Student: The target is a DUF4825 domain-containing protein from Peptoniphilus, possibly just one domain: MKKFIPIIFALVLIFSSCKKKEESLYDFKTDFVGDNTRVSQIVSKEAYPKNFETGEIKILSEKEPYGLKIFCKNFEDTEKEDLFKNAATTFALIKNLDNLSYVDADEKEIFSFSRAEVEEGLQKEETSLDKISESQESLENFINK

The starting binder is an antibody Fv: VH: QVQLQESGPGLVKPSETLSLTCTVSGFSITRGMHHWVRQAPGKGLEWLGVINIHGWKLYNTPFTSRLTISVDTSKNQFSLKLSSVTAADTAVYYCARYGTAGLDHWGQGTLVTVSS VL: EIVLTQSPDFQSVTPKEKVTITCRASQSVHIVLHWYQQKPDQSPKLLIKHASTLHSGIPSRFSGSGSGTDFTLTINSLEAEDAATYYCQQSFANSYTFGQGTKLEIK

The two are predicted to dock like this:
Amino acid sequence: MKKFIPIIFALVLIFSSCKKKEESLYDFKTDFVGDNTRVSQIVSKEAYPKNFETGEIKILSEKEPYGLKIFCKNFEDTEKEDLFKNAATTFALIKNLDNLSYVDADEKEIFSFSRAEVEEGLQKEETSLDKISESQESLENFINK
Amino acid sequence: QVQLQESGPGLVKPSETLSLTCTVSGFSITRGMHHWVRQAPGKGLEWLGVINIHGWKLYNTPFTSRLTISVDTSKNQFSLKLSSVTAADTAVYYCARYGTAGLDHWGQGTLVTVSS
Amino acid sequence: EIVLTQSPDFQSVTPKEKVTITCRASQSVHIVLHWYQQKPDQSPKLLIKHASTLHSGIPSRFSGSGSGTDFTLTINSLEAEDAATYYCQQSFANSYTFGQGTKLEIK
């Protein structure tokens, strides 16, 4: 009884950890915007402002500056500033991304961010894309702040 | 544990629509990217397309006019429809999941024969 | 469209030998290239991800290298169970493609 319970509990935890570990947003961090599956997963796993929906992506990686277009809808009540945290998260997780655009169904630009613009905004909060992307904990602290 | 299982008719007549379903267990279909890949007898792997539940899809160029991939989150399933089939569409059809890198889980495959 | 060309198409090999298989991309995919093994009558199995990272559960005799356009899969000290067809696959930018495959047979 005394050693049975700890062993069974430990085995359950080991199996539960192996079987139920869900991929975190940080697990999709990539050096390359051209890694289309990781990039798609990052975009889809981020939490967006109420009603704002993302869909398809288009990767611009043939030559620098490298870009990402995110097709979106229901953006009428969203302001650019509402997406700053999303933009910072996206740049933090995609290391060579230079330009991020949120576009409508006709590929018309609705909102845009550059890496430089986002870094400047983060500097005012005494952080950086590198600091945000250091660990899963650093990223989660930034997102939940 | 993650499992994928293809199902659907093994015989389809020329000019009709090939229809397959992939049933996913062990994780929610709202996670990952969901692919269809096929392999004609004695031939190599051919990527058909990918979908996520947020509407991102991409089809291999030769199939854009004939291929539809869809998701049913309530059943934890995704599906394939390939219209106007010919004998050239005879193949083993695989569903597969793309994790953090690469297609890390595959179904066992199902042979679909296109014949009169 | 990114075309992946593997070399050789077919190779007959002796157990214990070192085997190399190449994959050449028509344009740079950086390291976003993966390797798969397919044994007869089985589903493909992920071996190497992002050019050089061994997938979980894959024996250490398998390794990968390369970046950009030129990639190599190496099997160090081939075993009989390695008789299979090997595919490279890229998932870069707006496409996914496979190489044509390399079939290895054991002599």

Where do they meet?

Tutor: The site centres on the target's helical residues N36, T37, R38, S40, Q41 and S44, flanked by a strand from T54 to I59 and loop residues including E22, E23, F32, G34 and D35. Binder residues are always marked heavy or light, and numbered sequentially along each chain. All structures and outcomes here are computed, not measured.

Student: Heavy Y98 rests on T37, heavy G99 grazes E23, F28 and T37, and light S91's backbone hydrogen-bonds to N36. Does heavy Y98->K + heavy G99->S + light S91->N change the hold?

Tutor: Yes, it is predicted to lose hold. No reliable pose emerges, and no single swap can be blamed.

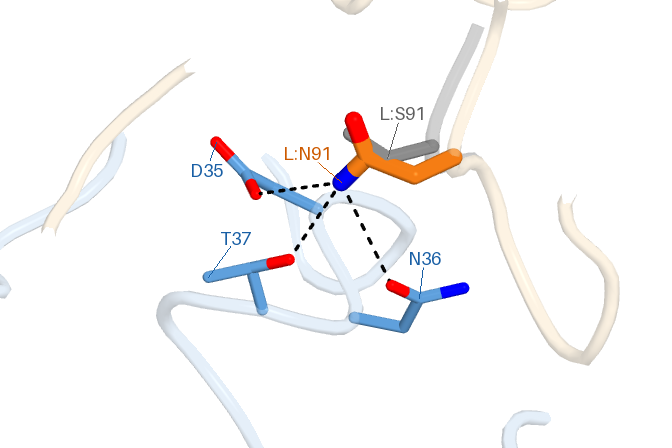
Light S91->N near D35, N36 and T37, with the old side chain gray, the new orange and target residues blue. Dashes in these pictures mark polar contacts in a single prediction; the description keeps to bonds found in a majority of the models.

Student: Light A93's backbone bonds to G34 and N36. Would light A93->L improve on the running best?

Tutor: No, a predicted setback. Leucine may crowd this close backbone approach, but the pose is too uncertain to tell.

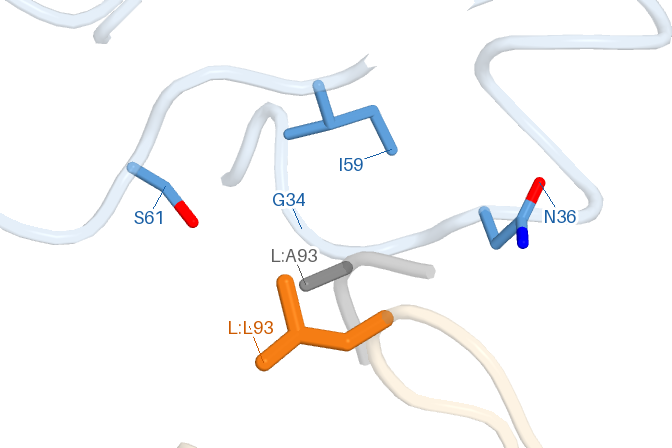
Light A93->L near G34, N36, I59 and S61.

Student: Heavy M33 lies against T37 and Q41. Does heavy M33->D weaken binding?

Tutor: No, it greatly strengthens predicted binding and becomes the running best. Aspartate hydrogen-bonds to T37, S40 and Q41, and heavy G32's backbone reaches Q41. These hydroxyl and amide groups probably suit a short hydrogen-bond acceptor better than greasy methionine.

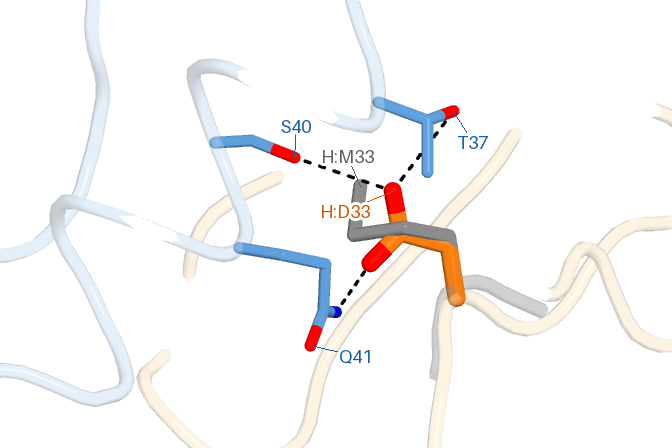
Heavy M33->D near T37, S40 and Q41.

Student: Heavy Y98 touches T37, while light S91 and light S95 make backbone bonds to N36. Is heavy Y98->F + light S91->Y + light S95->D a better binder?

Tutor: No, it is predicted to be far poorer, with no dependable pose. Bulk or charge near N36 could be responsible, but the swaps aren't separated.

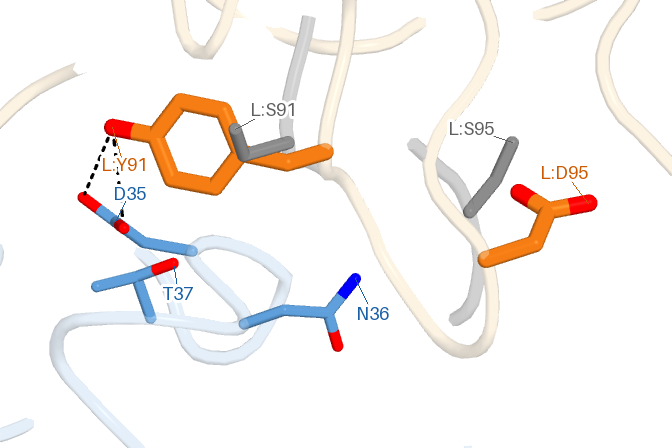
Light S91->Y + light S95->D near D35, N36 and T37.

Student: If heavy Y98->A removes that ring from T37, does the binder hold on differently?

Tutor: Yes, it is predicted to hold on better, and the swap is kept. Alanine only brushes T37, heavy D33 loses its T37 contacts, and heavy H54 gains a hydrogen bond to S44. Perhaps less bulk lets the loops settle more comfortably.

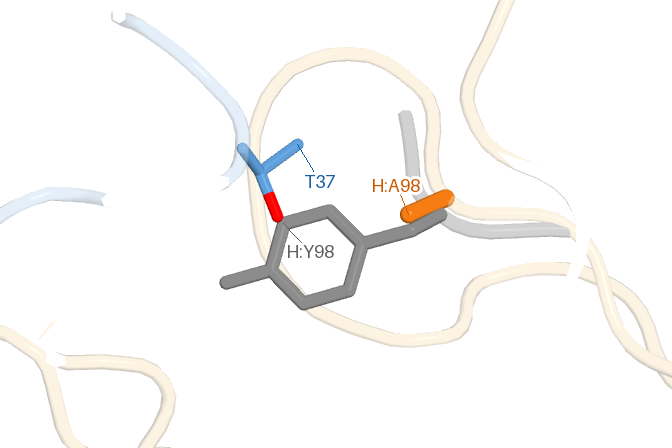
Heavy Y98->A near T37, with the old binder laid onto the new pose.

Student: Light S91 holds N36 through its backbone. Would light S91->T be an improvement?

Tutor: No, it's a lateral change in the predictions, so serine stays. Threonine keeps the same backbone bonds, and its extra methyl seems tolerated.

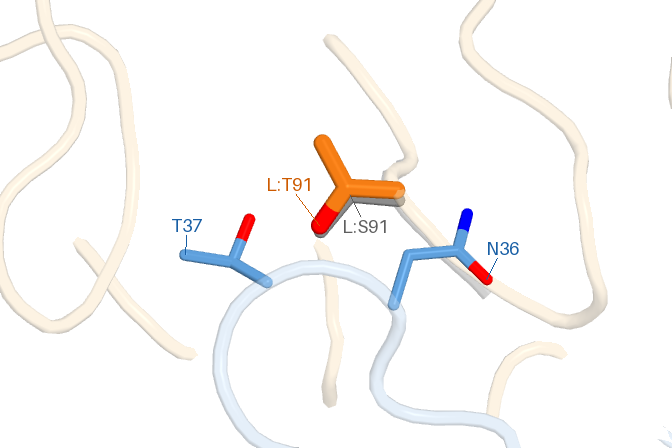
Light S91->T near N36 and T37.

Student: Heavy D33 bonds to S40 and Q41, light A93 to G34 and N36, and light N94 to N36 and I59. Does heavy D33->L + light A93->S + light N94->D weaken binding?

Tutor: Yes, predicted binding weakens. Leucine touches T37 and Q41 without hydrogen bonds, serine keeps the backbone bonds, and aspartate merely skims N36. The lost polar contacts plausibly explain it.

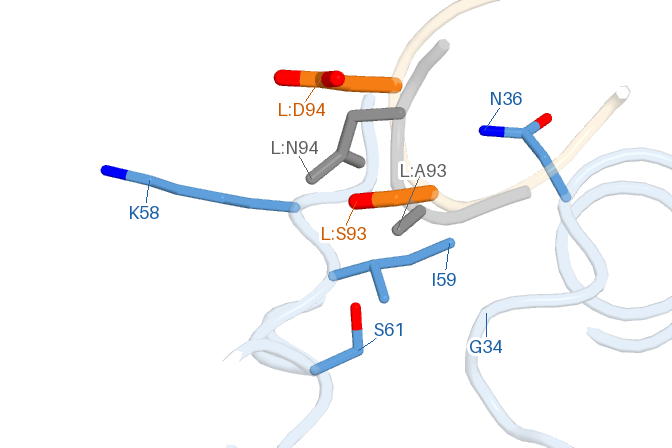
Light A93->S + light N94->D near G34, N36 and I59.

Student: Heavy I53 has no steady contact, light V32 touches D35, and light H50 bonds to D35 and leans on R38. Is heavy I53->Y + light V32->R + light H50->Q better?

Tutor: No, it is modelled as a far poorer binder. Without a trustworthy pose, contacts can't explain why.

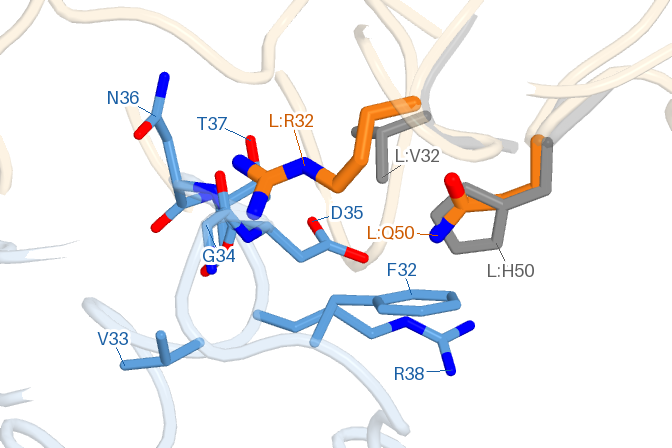
Light V32->R + light H50->Q near F32, D35 and R38, with the variant laid onto the earlier pose.

Student: Heavy G32's backbone bonds to Q41. Does heavy G32->D alter the hold?

Tutor: Not really; the predicted hold is about the same, and glycine stays. Aspartate sits near the like-charged E23, a cost perhaps offset by a new bond from heavy R31's backbone to K45.

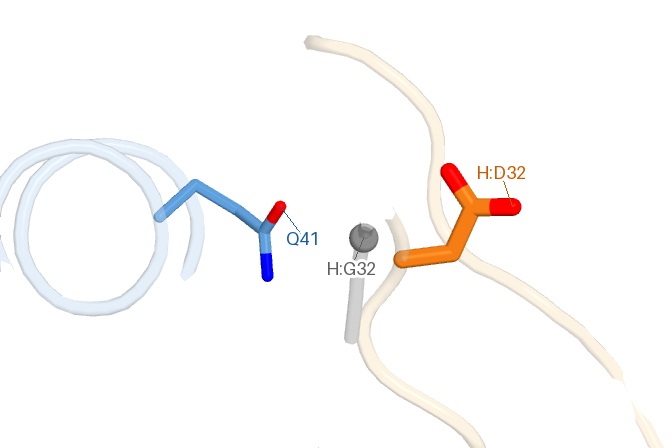
Heavy G32->D near Q41.

Student: Light Y96 rests against N36 and hydrogen-bonds to T37. Would light Y96->P improve things?

Tutor: No, a large predicted setback. Proline makes no steady contact, and light S95 loses its bond to N36. Besides removing the aromatic ring and hydroxyl, proline may distort the loop.

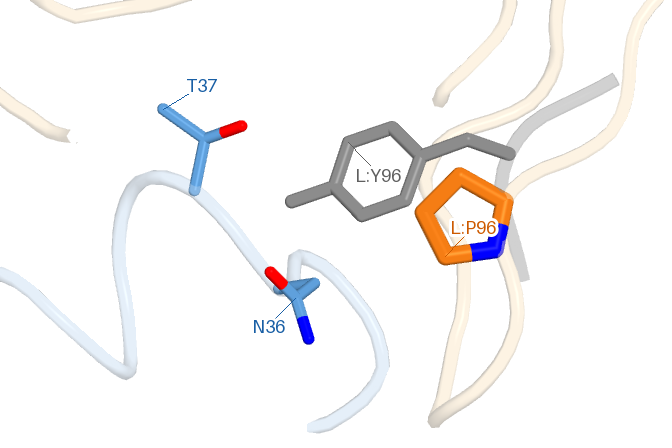
Light Y96->P near N36 and T37.

Student: Heavy T100 touches F28 and makes a backbone bond to R38; light A93 bonds to G34 and N36. Does heavy T100->H + light A93->Y weaken binding?

Tutor: Yes, predicted binding falls sharply. Those contacts survive, and tyrosine adds packing from I59 to E62, but heavy R97's salt bridge to E23 and heavy H54's bond to S44 disappear. The larger residues may shift the binder at the expense of contacts elsewhere.

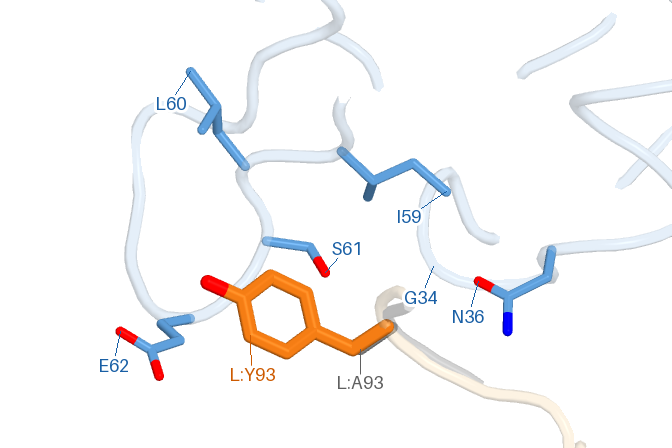
Light A93->Y near G34, N36 and I59 through E62.

Student: Heavy G32 bonds to Q41, and light N94 to N36 and I59. Is heavy G32->L + light N94->Y better than the running best?

Tutor: No, it is expected to bind more poorly. Leucine meets E23 and F28, and tyrosine keeps I59 but drops N36. Light S91 also loses a bond to N36, and heavy R97 its salt bridge, which together may outweigh the gains.

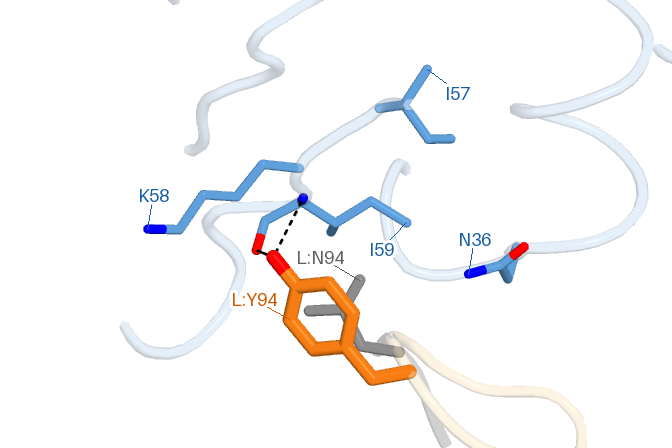
Light N94->Y near N36, I57, K58 and I59.

Student: Heavy R31 forms a salt bridge with E22, and heavy H54 bonds to S44. Does heavy R31->S + heavy H54->G hold on differently?

Tutor: Yes, it is predicted to hold on better and becomes the running best. The salt bridge goes, as does heavy D33's bond to Q41. However, heavy G54's backbone bonds to S44, heavy N52 to S40's backbone, and the backbones of heavy A98 and heavy G99 to Q41. Together, the smaller residues may allow a closer approach to the helix.

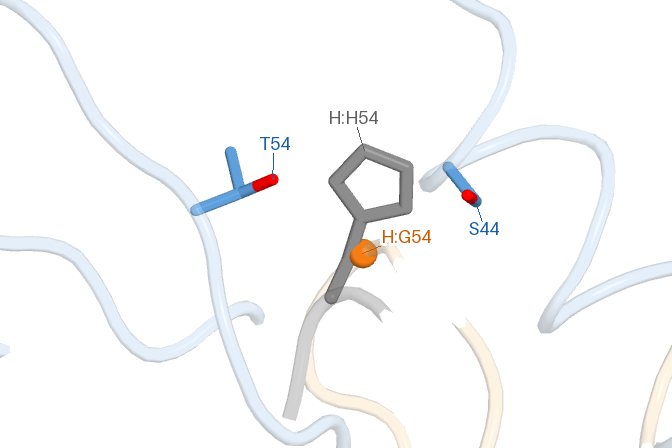
Heavy H54->G near S44 and T54.

Student: Heavy H34 has no steady contact, heavy I53 grazes S44, and heavy W56 covers S40 and I57. Would heavy H34->W + heavy I53->V + heavy W56->Y be an improvement?

Tutor: Yes, a predicted improvement, and all three carry forward. Tyrosine keeps that packing and adds a backbone bond to the target's G55. Valine still grazes S44, and heavy W34 has no steady contact. A better fit along the strand is plausible, though no swap earns the credit alone.

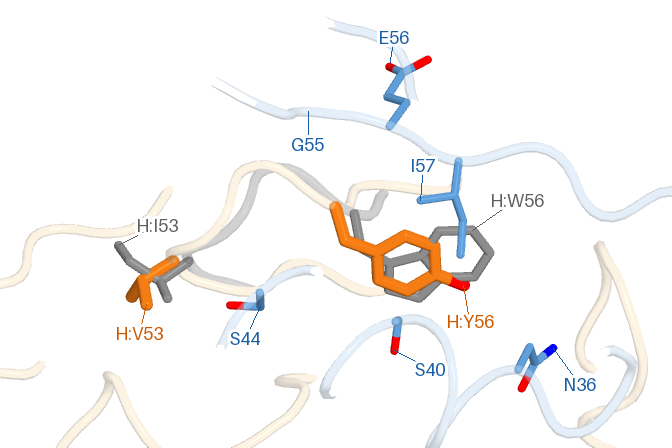
Heavy W56->Y + heavy I53->V near target S40, S44, G55 and I57.

Student: Heavy D33 bonds to S40 and touches Q41; light A93 bonds to G34 and N36 and touches I59. Does heavy D33->N + light A93->S weaken binding?

Tutor: Yes, severely in the predictions. The pose changes, and neither new residue keeps steady contact. Light S93 retained its bonds in an earlier variant, so the lost charge is a suspect, but it isn't isolated.

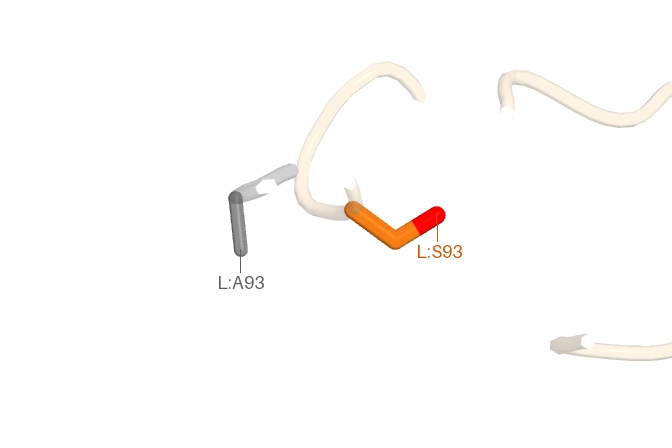
Light A93->S, with the old binder laid onto the new pose.

Student: Heavy N52 bonds to S40's backbone, light A93 to G34 and N36, and light Y96 to N36. Is heavy N52->Y + light A93->T + light Y96->T a better binder?

Tutor: No, it is predicted to be much poorer. Light T93 adds a bond to S61, but heavy Y52 only rests against S40 and light T96 hardly reaches N36. Losing those central hydrogen bonds probably matters more.

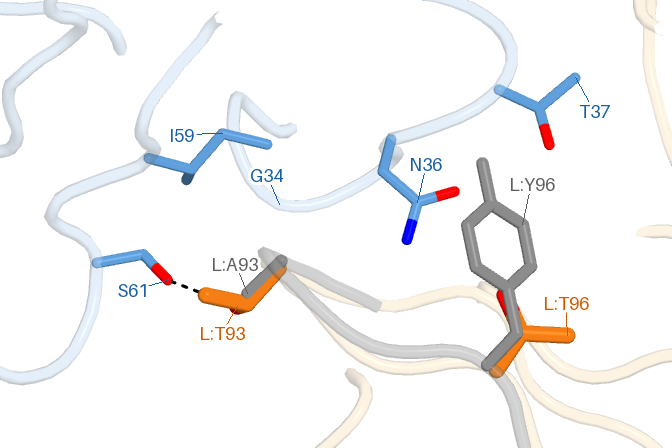
Light A93->T + light Y96->T near G34, N36, T37 and S61.

Student: Heavy G54's backbone bonds to S44 and T54, heavy R97 pairs with E23, and heavy A98's backbone bonds to Q41. Does heavy G54->S + heavy R97->Y + heavy A98->K change the hold?

Tutor: Yes, it is predicted to lose much of its hold, with no credible pose. Removing the salt bridge while enlarging two close-fitting residues may be the cause.

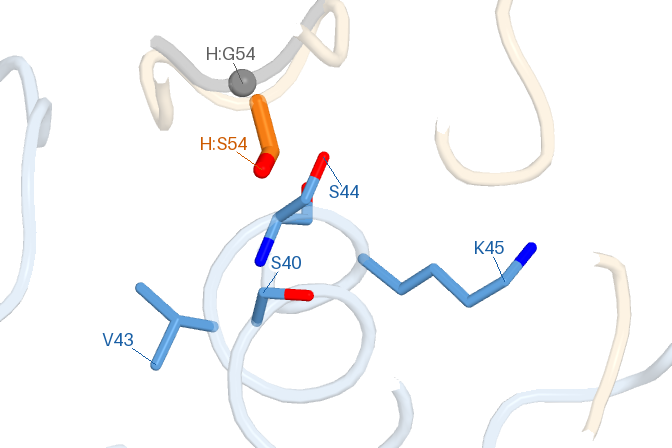
Heavy G54->S near S40, V43, S44 and K45, with the variant laid onto the earlier pose.

Student: Which variant ranks best overall?

Tutor: The one carrying heavy R31->S + heavy M33->D + heavy H34->W + heavy I53->V + heavy H54->G + heavy W56->Y + heavy Y98->A. It has a confidently modelled interface and far better predicted binding than the start: VH: QVQLQESGPGLVKPSETLSLTCTVSGFSITSGDWHWVRQAPGKGLEWLGVINVGGYKLYNTPFTSRLTISVDTSKNQFSLKLSSVTAADTAVYYCARAGTAGLDHWGQGTLVTVSS VL: EIVLTQSPDFQSVTPKEKVTITCRASQSVHIVLHWYQQKPDQSPKLLIKHASTLHSGIPSRFSGSGSGTDFTLTINSLEAEDAATYYCQQSFANSYTFGQGTKLEIK

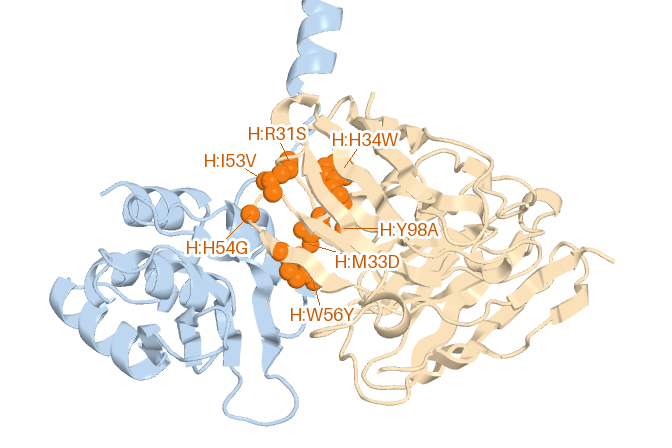
The whole final complex, with the target pale blue, the binder pale orange and side chains that differ from the start as orange spheres.

Student: So what does this target want from a binder?

Tutor: The predictions favor short polar side chains and close backbone contact at the helix. The clearest evidence is for aspartate at heavy 33, facing S40 and Q41, and alanine at heavy 98. Serine at heavy 31, glycine at heavy 54 and tyrosine at heavy 56 are favored only within combined swaps. The best variant also retains heavy N52 at S40, the positive heavy R97 at E23, heavy T100 at F28 and R38, and light H50 at D35.

Light 91 through 96 grip G34 and N36 largely by backbone bonds. There the predictions favor serine or threonine at light 91, alanine at light 93, asparagine at light 94 and tyrosine at light 96. They disfavor bulk at light 93, proline at light 96, greasy residues at heavy 33, and extra packing bought at the cost of established hydrogen bonds or the E23 salt bridge.